Student: The target is a DNA methyltransferase from Pseudomonadota, possibly just one domain of it.

Target sequence: MTAGYSQETLARAKSLRHALTDQEKKLWGALRDRRLGGFKFRKQQPIGPFIADFVCQDQRLIVEIDGSQHAESQTDTARDAFLNDKGYRVLRVWNNEVTGNLSGVLTAILAALSDPHPPIASQWAPPSP

Starting minibinder, 73 residues long: MKTFEEYRKEMIEYAKKGSYSLLQIAVNTMLRSGFSKEEIIELLKEARKYPSEKYRPQQERGIEYLIKKVEEQ

Predicted starting complex, target first:
């Protein structure tokens, strides 16, 4: 009876995994193989019903590249709430940051890895009106 | 240790590039480094004058949110 559930979940996870965008490839090139501060990142990791772009499990940090005008989407808010409830922090960086300022993006990721409880909690998606 | 003027230049640059994540990290770093709320708010208000064309609405709301959170510290 669980085989259908397990197979459906695996098929959904596979269908949600996509070829990396150019920006995702660029960032992954800097994160893979512990290249950033010795931290281990994994790409396109399933967490509950979602696929996270990049995850450092040891620090429970998710890094996501957001290239759309949907950065303030209600869907992102619900997703972030789920991930936060599972103990993950989500750092969103925009496509133009990765393309035009990769070193700054990596600095931001290192800062987030080094400071899990910042004075101002991260609010990477703008609040709804 | 970065100076106040170095933070000013960085925050203006981050605003021009639409790098809200870097603005947020800079604010937190300044708070931990002992800069006053008034100093940090001054820089956020100045950075607000340099909106990124692509991310203007999100950036404006994000900077206003950051100012409010600094005031609450």
């Amino acid at each position: 009876m669980t085989a259908g559930y397990s197979q459906e979940t695996l098929a959904r996870a596979k269908s949600l995994r996509h070829a990396l965008t150019d920006q995702e490839k660029k960032l992954w090139g800097a994160l893979r193989d512990r290249r950033l501060g010795g931290f281990k990142f994994r790409k396109q990791q399933p967490i509950g019903p979602f696929i996270a772009d990049f995850v450092c499990q040891d620090q429970r940090l998710i890094v996501e590249i957001d290239g759309s005008q949907h950065a303030e989407s209600q869907t992102d808010t619900a997703r972030d709430a789920f991930l936060n409830d599972k103990g993950y922090r989500v750092l969103r960086v925009w496509n133009n940051e990765v393309t035009g300022n990769l070193s700054g993006v990596l600095t931001a990721i290192l800062a987030a890895l080094s400071d899990p409880h910042p004075p101002i909690a991260s609010q990477w998606a703008p609040p709804s009106p | 240790m970065k100076t106040f003027e170095e933070y000013r230049k960085e925050m203006i640059e981050y605003a021009k590039k639409g790098s809200y994540s870097l603005l947020q990290i800079a604010v937190n770093t300044m708070l931990r480094s002992g800069f006053s709320k008034e100093e940090i708010i001054e820089l956020l208000k100045e950075a607000r004058k340099y909106p990124s064309e692509k991310y203007r609405p999100q950036q404006e709301r994000g900077i206003e949110y950051l100012i409010k959170k600094v005031e609450e510290q």

What is the site like?

Tutor: It spans the target's strand from V90 to W94, helical residues such as D80, N96, E97 and A108, and loop residues including D115, H117 and S122 to S128. All structures and binding effects here are computed predictions, and none is an experimental measurement. Each variant is compared with the template, meaning the best design so far. The first template is the starting binder, which has no reliable placement on the target.

Student: What does L31->K, in the binder's helix 2, do?

Tutor: The modelled interface deteriorates. A hydrophobic side chain becomes a positively charged one, but neither design docks convincingly, so there are no contacts to explain the result.

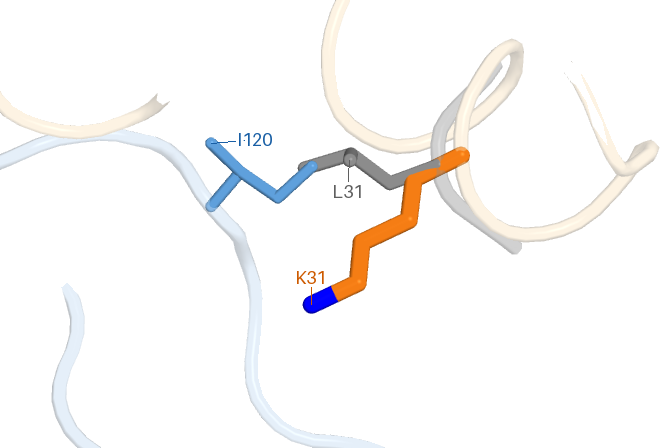
L31->K near target I120, with the old binder laid onto the new pose, the old side chain in gray, the new one in orange and the target in blue. In every panel, a dashed line is a polar contact in that particular model; the description keeps to bonds found in a majority of the models.

Student: And S21->A, in the same helix?

Tutor: The modelled interface is essentially unchanged, and the template stays. Alanine lacks serine's hydroxyl and generally suits a helix, but the binder's position remains uncertain with either.

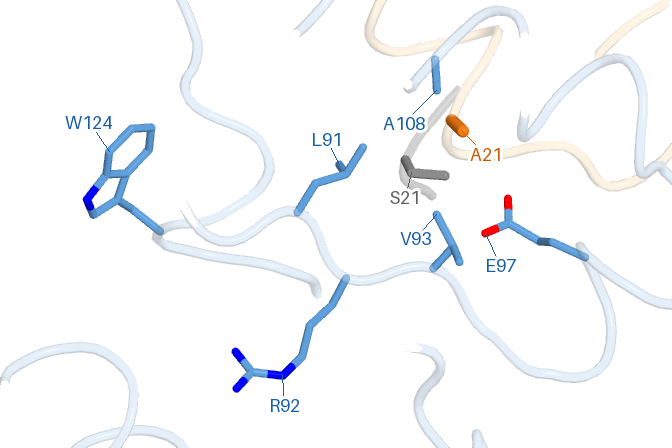
S21->A with target residues including V93, E97 and A108.

Student: What about S21->A and L31->K together?

Tutor: With both, the modelled interface deteriorates, as it does with the lysine alone. There is still no dependable pose to interpret, and the starting design remains the template.

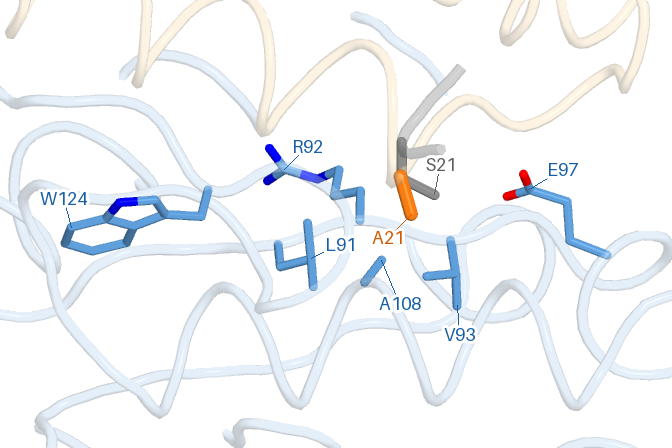
S21->A in the paired variant, with target V93, E97 and A108.

Student: What happens with Q59->M, in helix 4?

Tutor: The modelled interface improves greatly. The binder now takes a defined position, with M59 resting against target W94. Methionine is about as long as glutamine but replaces the polar amide with a flexible, nonpolar thioether. That probably suits the broad tryptophan ring and gives the binder an anchor. This variant becomes the template.

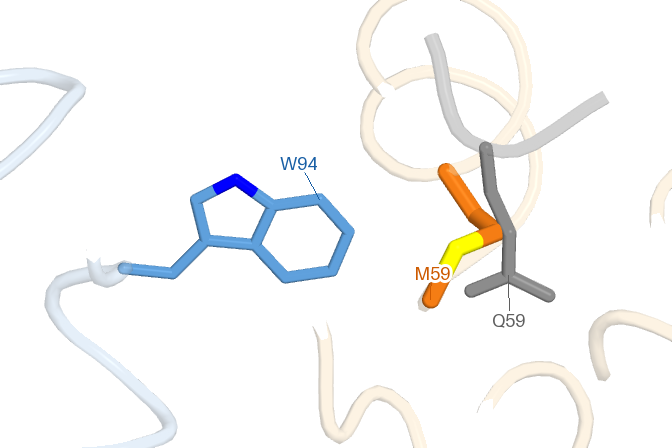
Q59->M beside target W94.

Student: How do S21->A and L31->K fare on this template?

Tutor: Here the modelled interface improves, and both are kept. Binder S21 touches target V93 and hydrogen-bonds to target E97 through both side chain and backbone; A21 retains only the backbone bond. Binder L31 lies against target P119 and I120, whereas K31 has no lasting partner.

The binder also shifts. Its Q58 gains contact with target S68 and a hydrogen bond to N96, while its I25 leaves target A111 and its N28 leaves target P119 and I120. The benefit may come from this repositioning, and neither edit can be credited alone. The same pair is unfavorable before M59 is present, so its effect depends on the background.

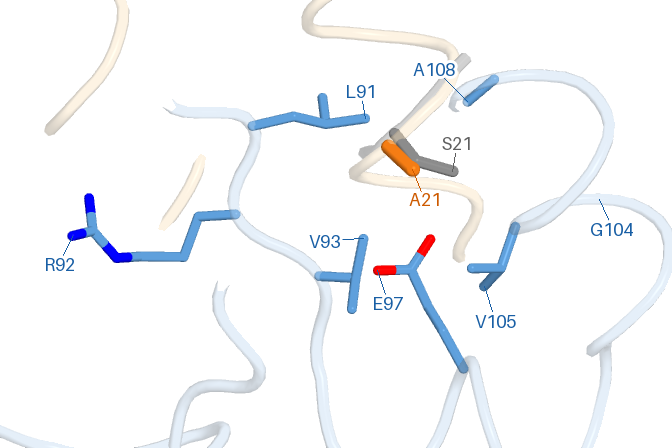
S21->A with target residues including V93, E97 and G104.

Student: What about R32->Y in helix 2 with M59->L?

Tutor: The modelled interface deteriorates, so neither is adopted. Binder R32 forms a salt bridge with target D115. Tyrosine instead lies against target H117 and P118 and hydrogen-bonds to the P118 backbone. Binder L59 still meets target W94, but the pose moves and binder Y65 loses its hydrogen bond to target D80. Losing the charge pair is a plausible cost, though leucine's branched shape could also matter.

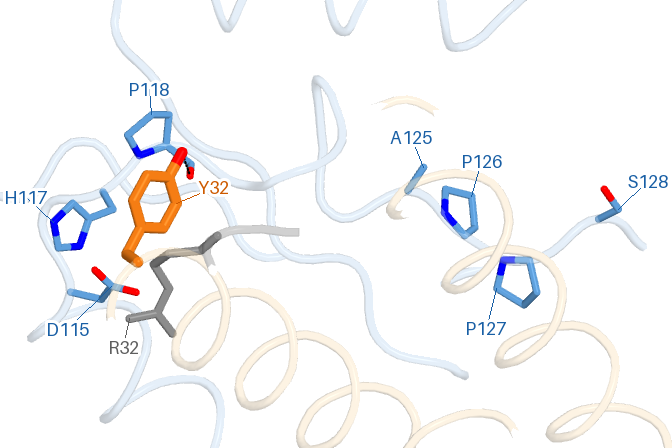
R32->Y with target residues including D115, H117 and P118.

Student: Suppose helix 2 takes A21->R and L22->F.

Tutor: The modelled interface deteriorates sharply. In the template, the backbone of binder A21 bonds to target E97, and binder L22 sits against target T107 and A108. The variant can no longer be placed reliably. Both new side chains are larger, so they may crowd a closely fitting stretch, but their effects cannot be separated.

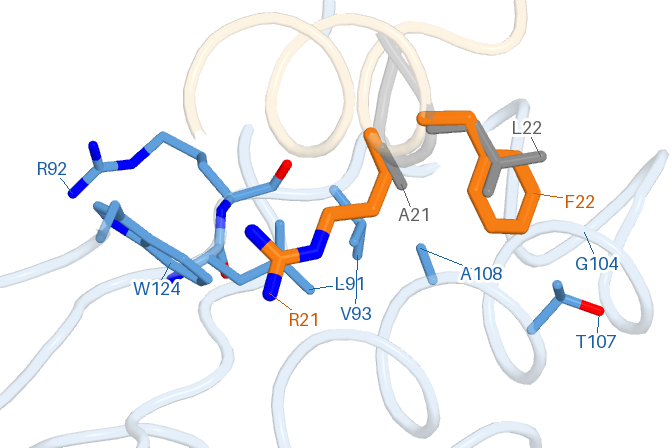
A21->R and L22->F laid onto the template's pose, near target V93, T107 and A108.

Student: And N28->D in helix 2 with R56->P in helix 4?

Tutor: This pair makes the modelled interface deteriorate. Binder N28 touches target W124, which aspartate does not, and binder position 56 has no stable contact either way. Binder Y55 gains packing with target W94 and a bond to the backbone of target N96, but binder Y65 loses its bond to target D80. Proline could disturb helix 4, or the new negative charge could be unwelcome near target D115. Both edits are dropped.

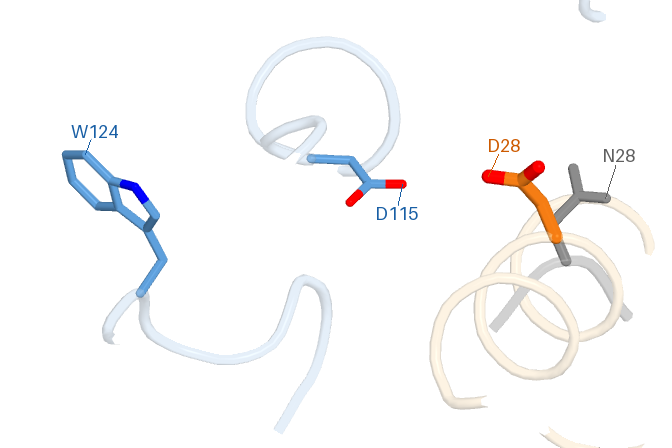
N28->D with target D115 and W124.

Student: What does K68->R do in helix 4?

Tutor: It leaves the modelled interface about the same and is not carried forward. Both side chains are positive, and neither engages the target consistently. Binder Q58 loses its contact with target S68 at no evident cost.

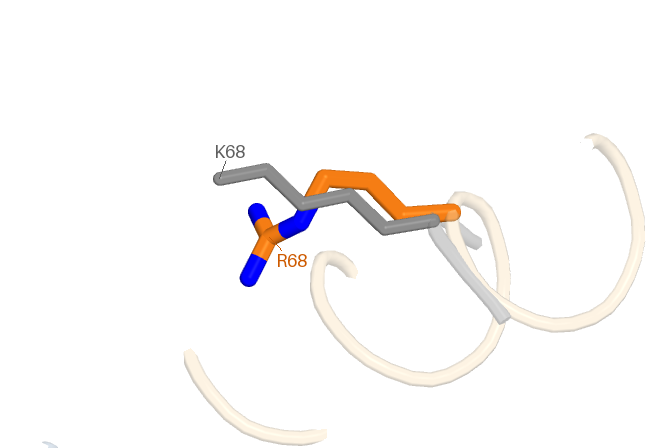
K68->R, with no target residue close enough to draw.

Student: How about N28->S together with E39->Q, in helix 3?

Tutor: The modelled interface improves, and both join the template. The contacts do not explain why. Serine gives up the contact of binder N28 with target W124, binder position 39 has no regular partner before or after, and binder L22 loses contact with target T107. A smaller side chain at 28 or the removal of a negative charge at 39 might help, but that is conjecture.

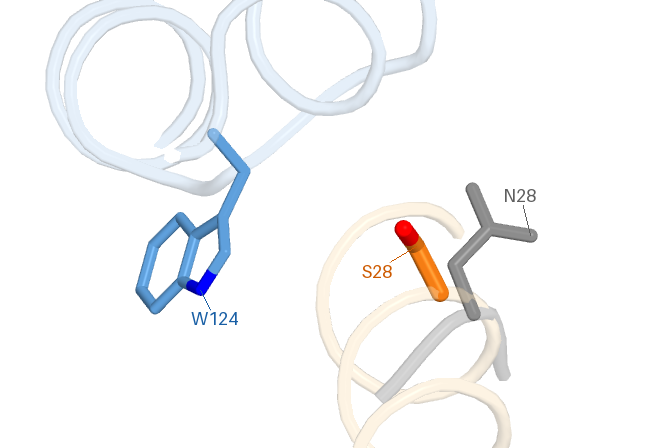
N28->S near target W124.

Student: What comes of I25->M, in helix 2?

Tutor: The modelled interface deteriorates, so isoleucine stays. Binder I25 fits against target A108 and A112, and methionine reaches A111 as well. Binder L22 gains contact with target G104 and T107, but binder Q24 stops packing against target R92. Alanines make a shallow surface, so the longer side chain may ease the binder away from the neighboring strand. Touching more residues need not mean fitting better.

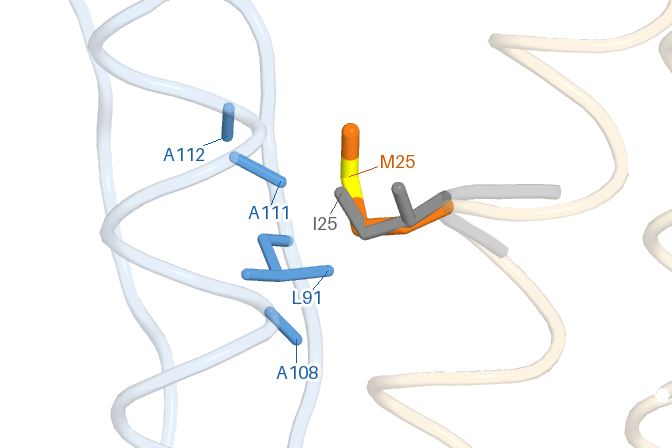
I25->M with target L91, A108, A111 and A112.

Student: And R32->K with Q58->Y, in helix 4?

Tutor: There is a large deterioration in the modelled interface, and no trustworthy pose remains. In the template, binder R32 packs and forms a salt bridge with target D115, despite the like charge of target R89 nearby. Binder Q58 lies against target W94 and hydrogen-bonds to N96. Lysine keeps the charge but lacks arginine's flat, multiply bonding tip, while tyrosine replaces a slim amide with a bulky ring. Either could be responsible.

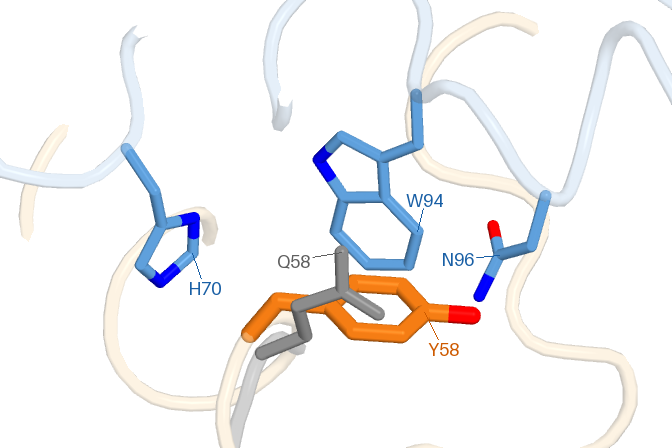
Q58->Y laid onto the template's pose, with target H70, W94 and N96.

Student: What about Y20->H and R32->E, both in helix 2?

Tutor: The modelled interface deteriorates severely, leaving the binder without a settled position. Binder Y20 normally rests on target W94 and bonds through its backbone to target E97; histidine offers a smaller, more polar ring. Glutamate at binder position 32 would put a negative charge beside target D115, in place of a salt bridge. Repulsion is a reasonable inference, although this variant does not isolate it.

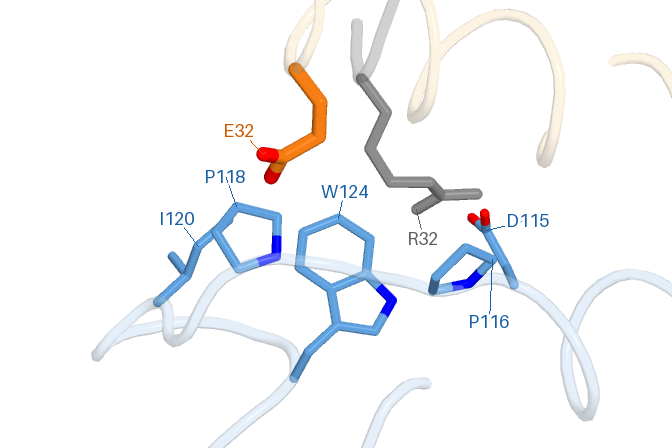
R32->E with target residues including D115, P116 and P118.

Student: What happens with I25->V plus I40->V, in helix 3?

Tutor: The modelled interface improves, and this becomes the template. Binder V25 keeps the contact with target A108 and gives up A112. Binder I40 has no persistent contact, but V40 meets target W124. Binder K37 and V70 now also pack against that tryptophan, and binder Q73 hydrogen-bonds to it. Each edit trims one carbon while keeping a branched, nonpolar side chain. Together they may let the ring settle between helices 3 and 4, though their separate shares are unknown.

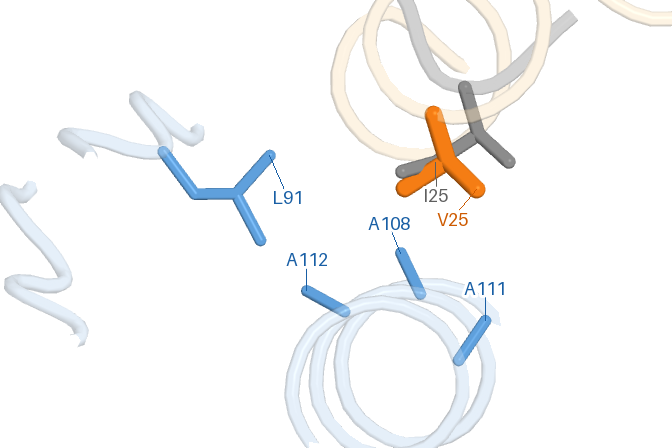
I25->V with target L91, A108, A111 and A112.

Student: And K37->Y in helix 3 with M59->L?

Tutor: The modelled interface deteriorates greatly. Binder L59 still touches target W94, but tyrosine loses the contact that binder K37 makes with target W124. The pose shifts, and binder K31, V40 and Q73 lose their interactions with W124 too. That suggests the fit around this tryptophan is disrupted. However, M59->L appears in both this and an earlier unfavorable pair, so tyrosine cannot take all the blame with any certainty.

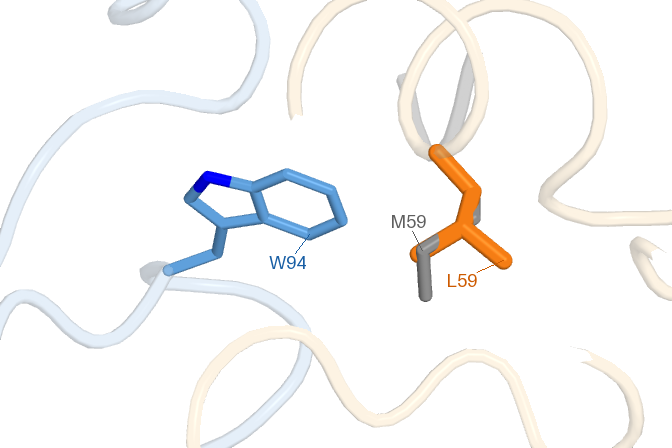
M59->L beside target W94.

Student: What does Y7->F do, in helix 1?

Tutor: The modelled interface holds roughly level, and the template keeps tyrosine. Neither ring engages the target steadily, so the hydroxyl seems to matter little. Binder S28 gains a hydrogen bond to target D115 without a clear benefit.

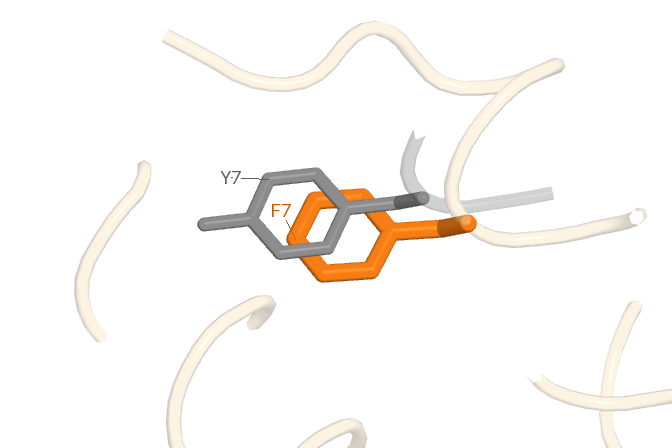
Y7->F, with no target residue near enough to be shown.

Student: How about A21->Y with K31->M?

Tutor: The modelled interface deteriorates steeply, and the docking becomes uncertain. In the template, binder A21 bonds through its backbone to target E97. Binder K31 by now hydrogen-bonds to the backbone of target S122 and lies along Q123 and W124. Tyrosine may be too large for position 21, and methionine lacks the amino group that makes lysine's bond, so both could contribute.

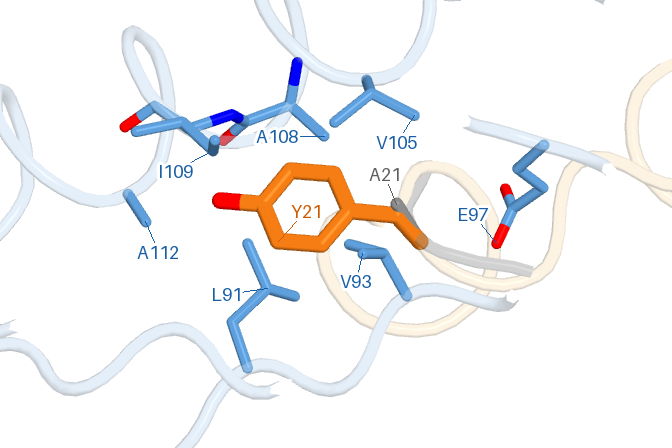
A21->Y laid onto the template's pose, near target V93, E97 and V105.

Student: And K31->I on its own?

Tutor: The modelled interface deteriorates, so lysine stays. Isoleucine keeps none of its contacts with target S122, Q123 and W124, and binder K37, V40 and Q73 also lose hold of W124. In this pose, lysine's long chain and bonding tip probably help position the target loop for those other residues, which a short, branched hydrocarbon would do poorly.

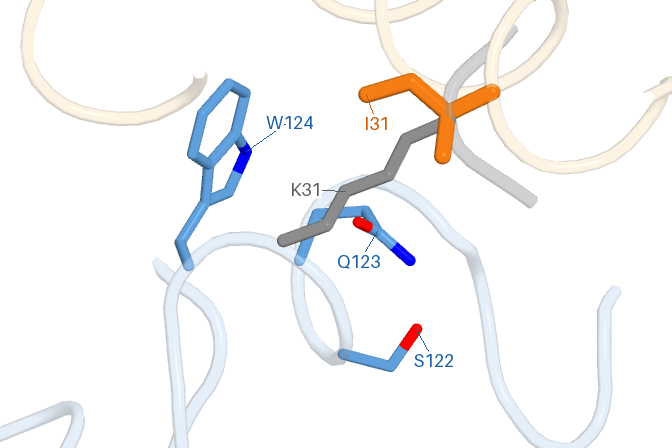
K31->I with target S122, Q123 and W124.

Student: Which design is best overall?

Tutor: The current template, carrying S21->A, I25->V, N28->S, L31->K, E39->Q, I40->V and Q59->M. Its modelled interface is greatly improved over the start and is predicted with confidence.

Its sequence: MKTFEEYRKEMIEYAKKGSYALLQVAVSTMKRSGFSKEQVIELLKEARKYPSEKYRPQMERGIEYLIKKVEEQ

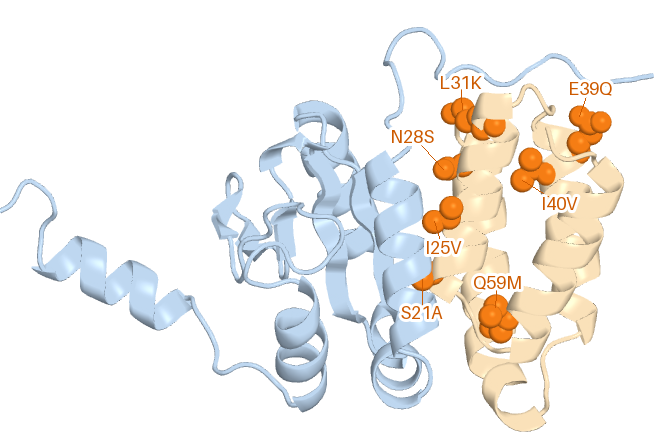
The whole final complex, with the target pale blue, the binder pale orange and the side chains that differ from the start as orange spheres.

Student: So what does this target want from a binder?

Tutor: The predictions favor covering target W94 and W124. At W94, flexible, nonpolar M59 on the binder has the clearest support. It is joined by the binder's aromatic Y20 and by its Q58, whose amide bonds to target N96. Around W124, they favor compact nonpolar V40 and V70 on the binder, its long K37 and a hydrogen bond from its Q73. Once the binder is anchored, its K31 is preferred for reaching the backbone of that target loop.

Along binder helix 2, they favor a small residue at 21, where the backbone meets target E97, and modest aliphatic side chains at 22 and 25 against target A108. Binder Q24 bonds to the backbone of target R92, binder S28 to target H117, and the binder's positive R32 pairs with target D115. From helix 4, binder Y65 adds a hydrogen bond to target D80.

Single edits argue against methionine at binder position 25 and isoleucine at 31. With less certainty, because the edits come in pairs, the predictions also disfavor bulky replacements at 21, 22, 37 and 58, histidine at 20, aspartate at 28, proline at 56, leucine at 59 and giving up arginine at 32.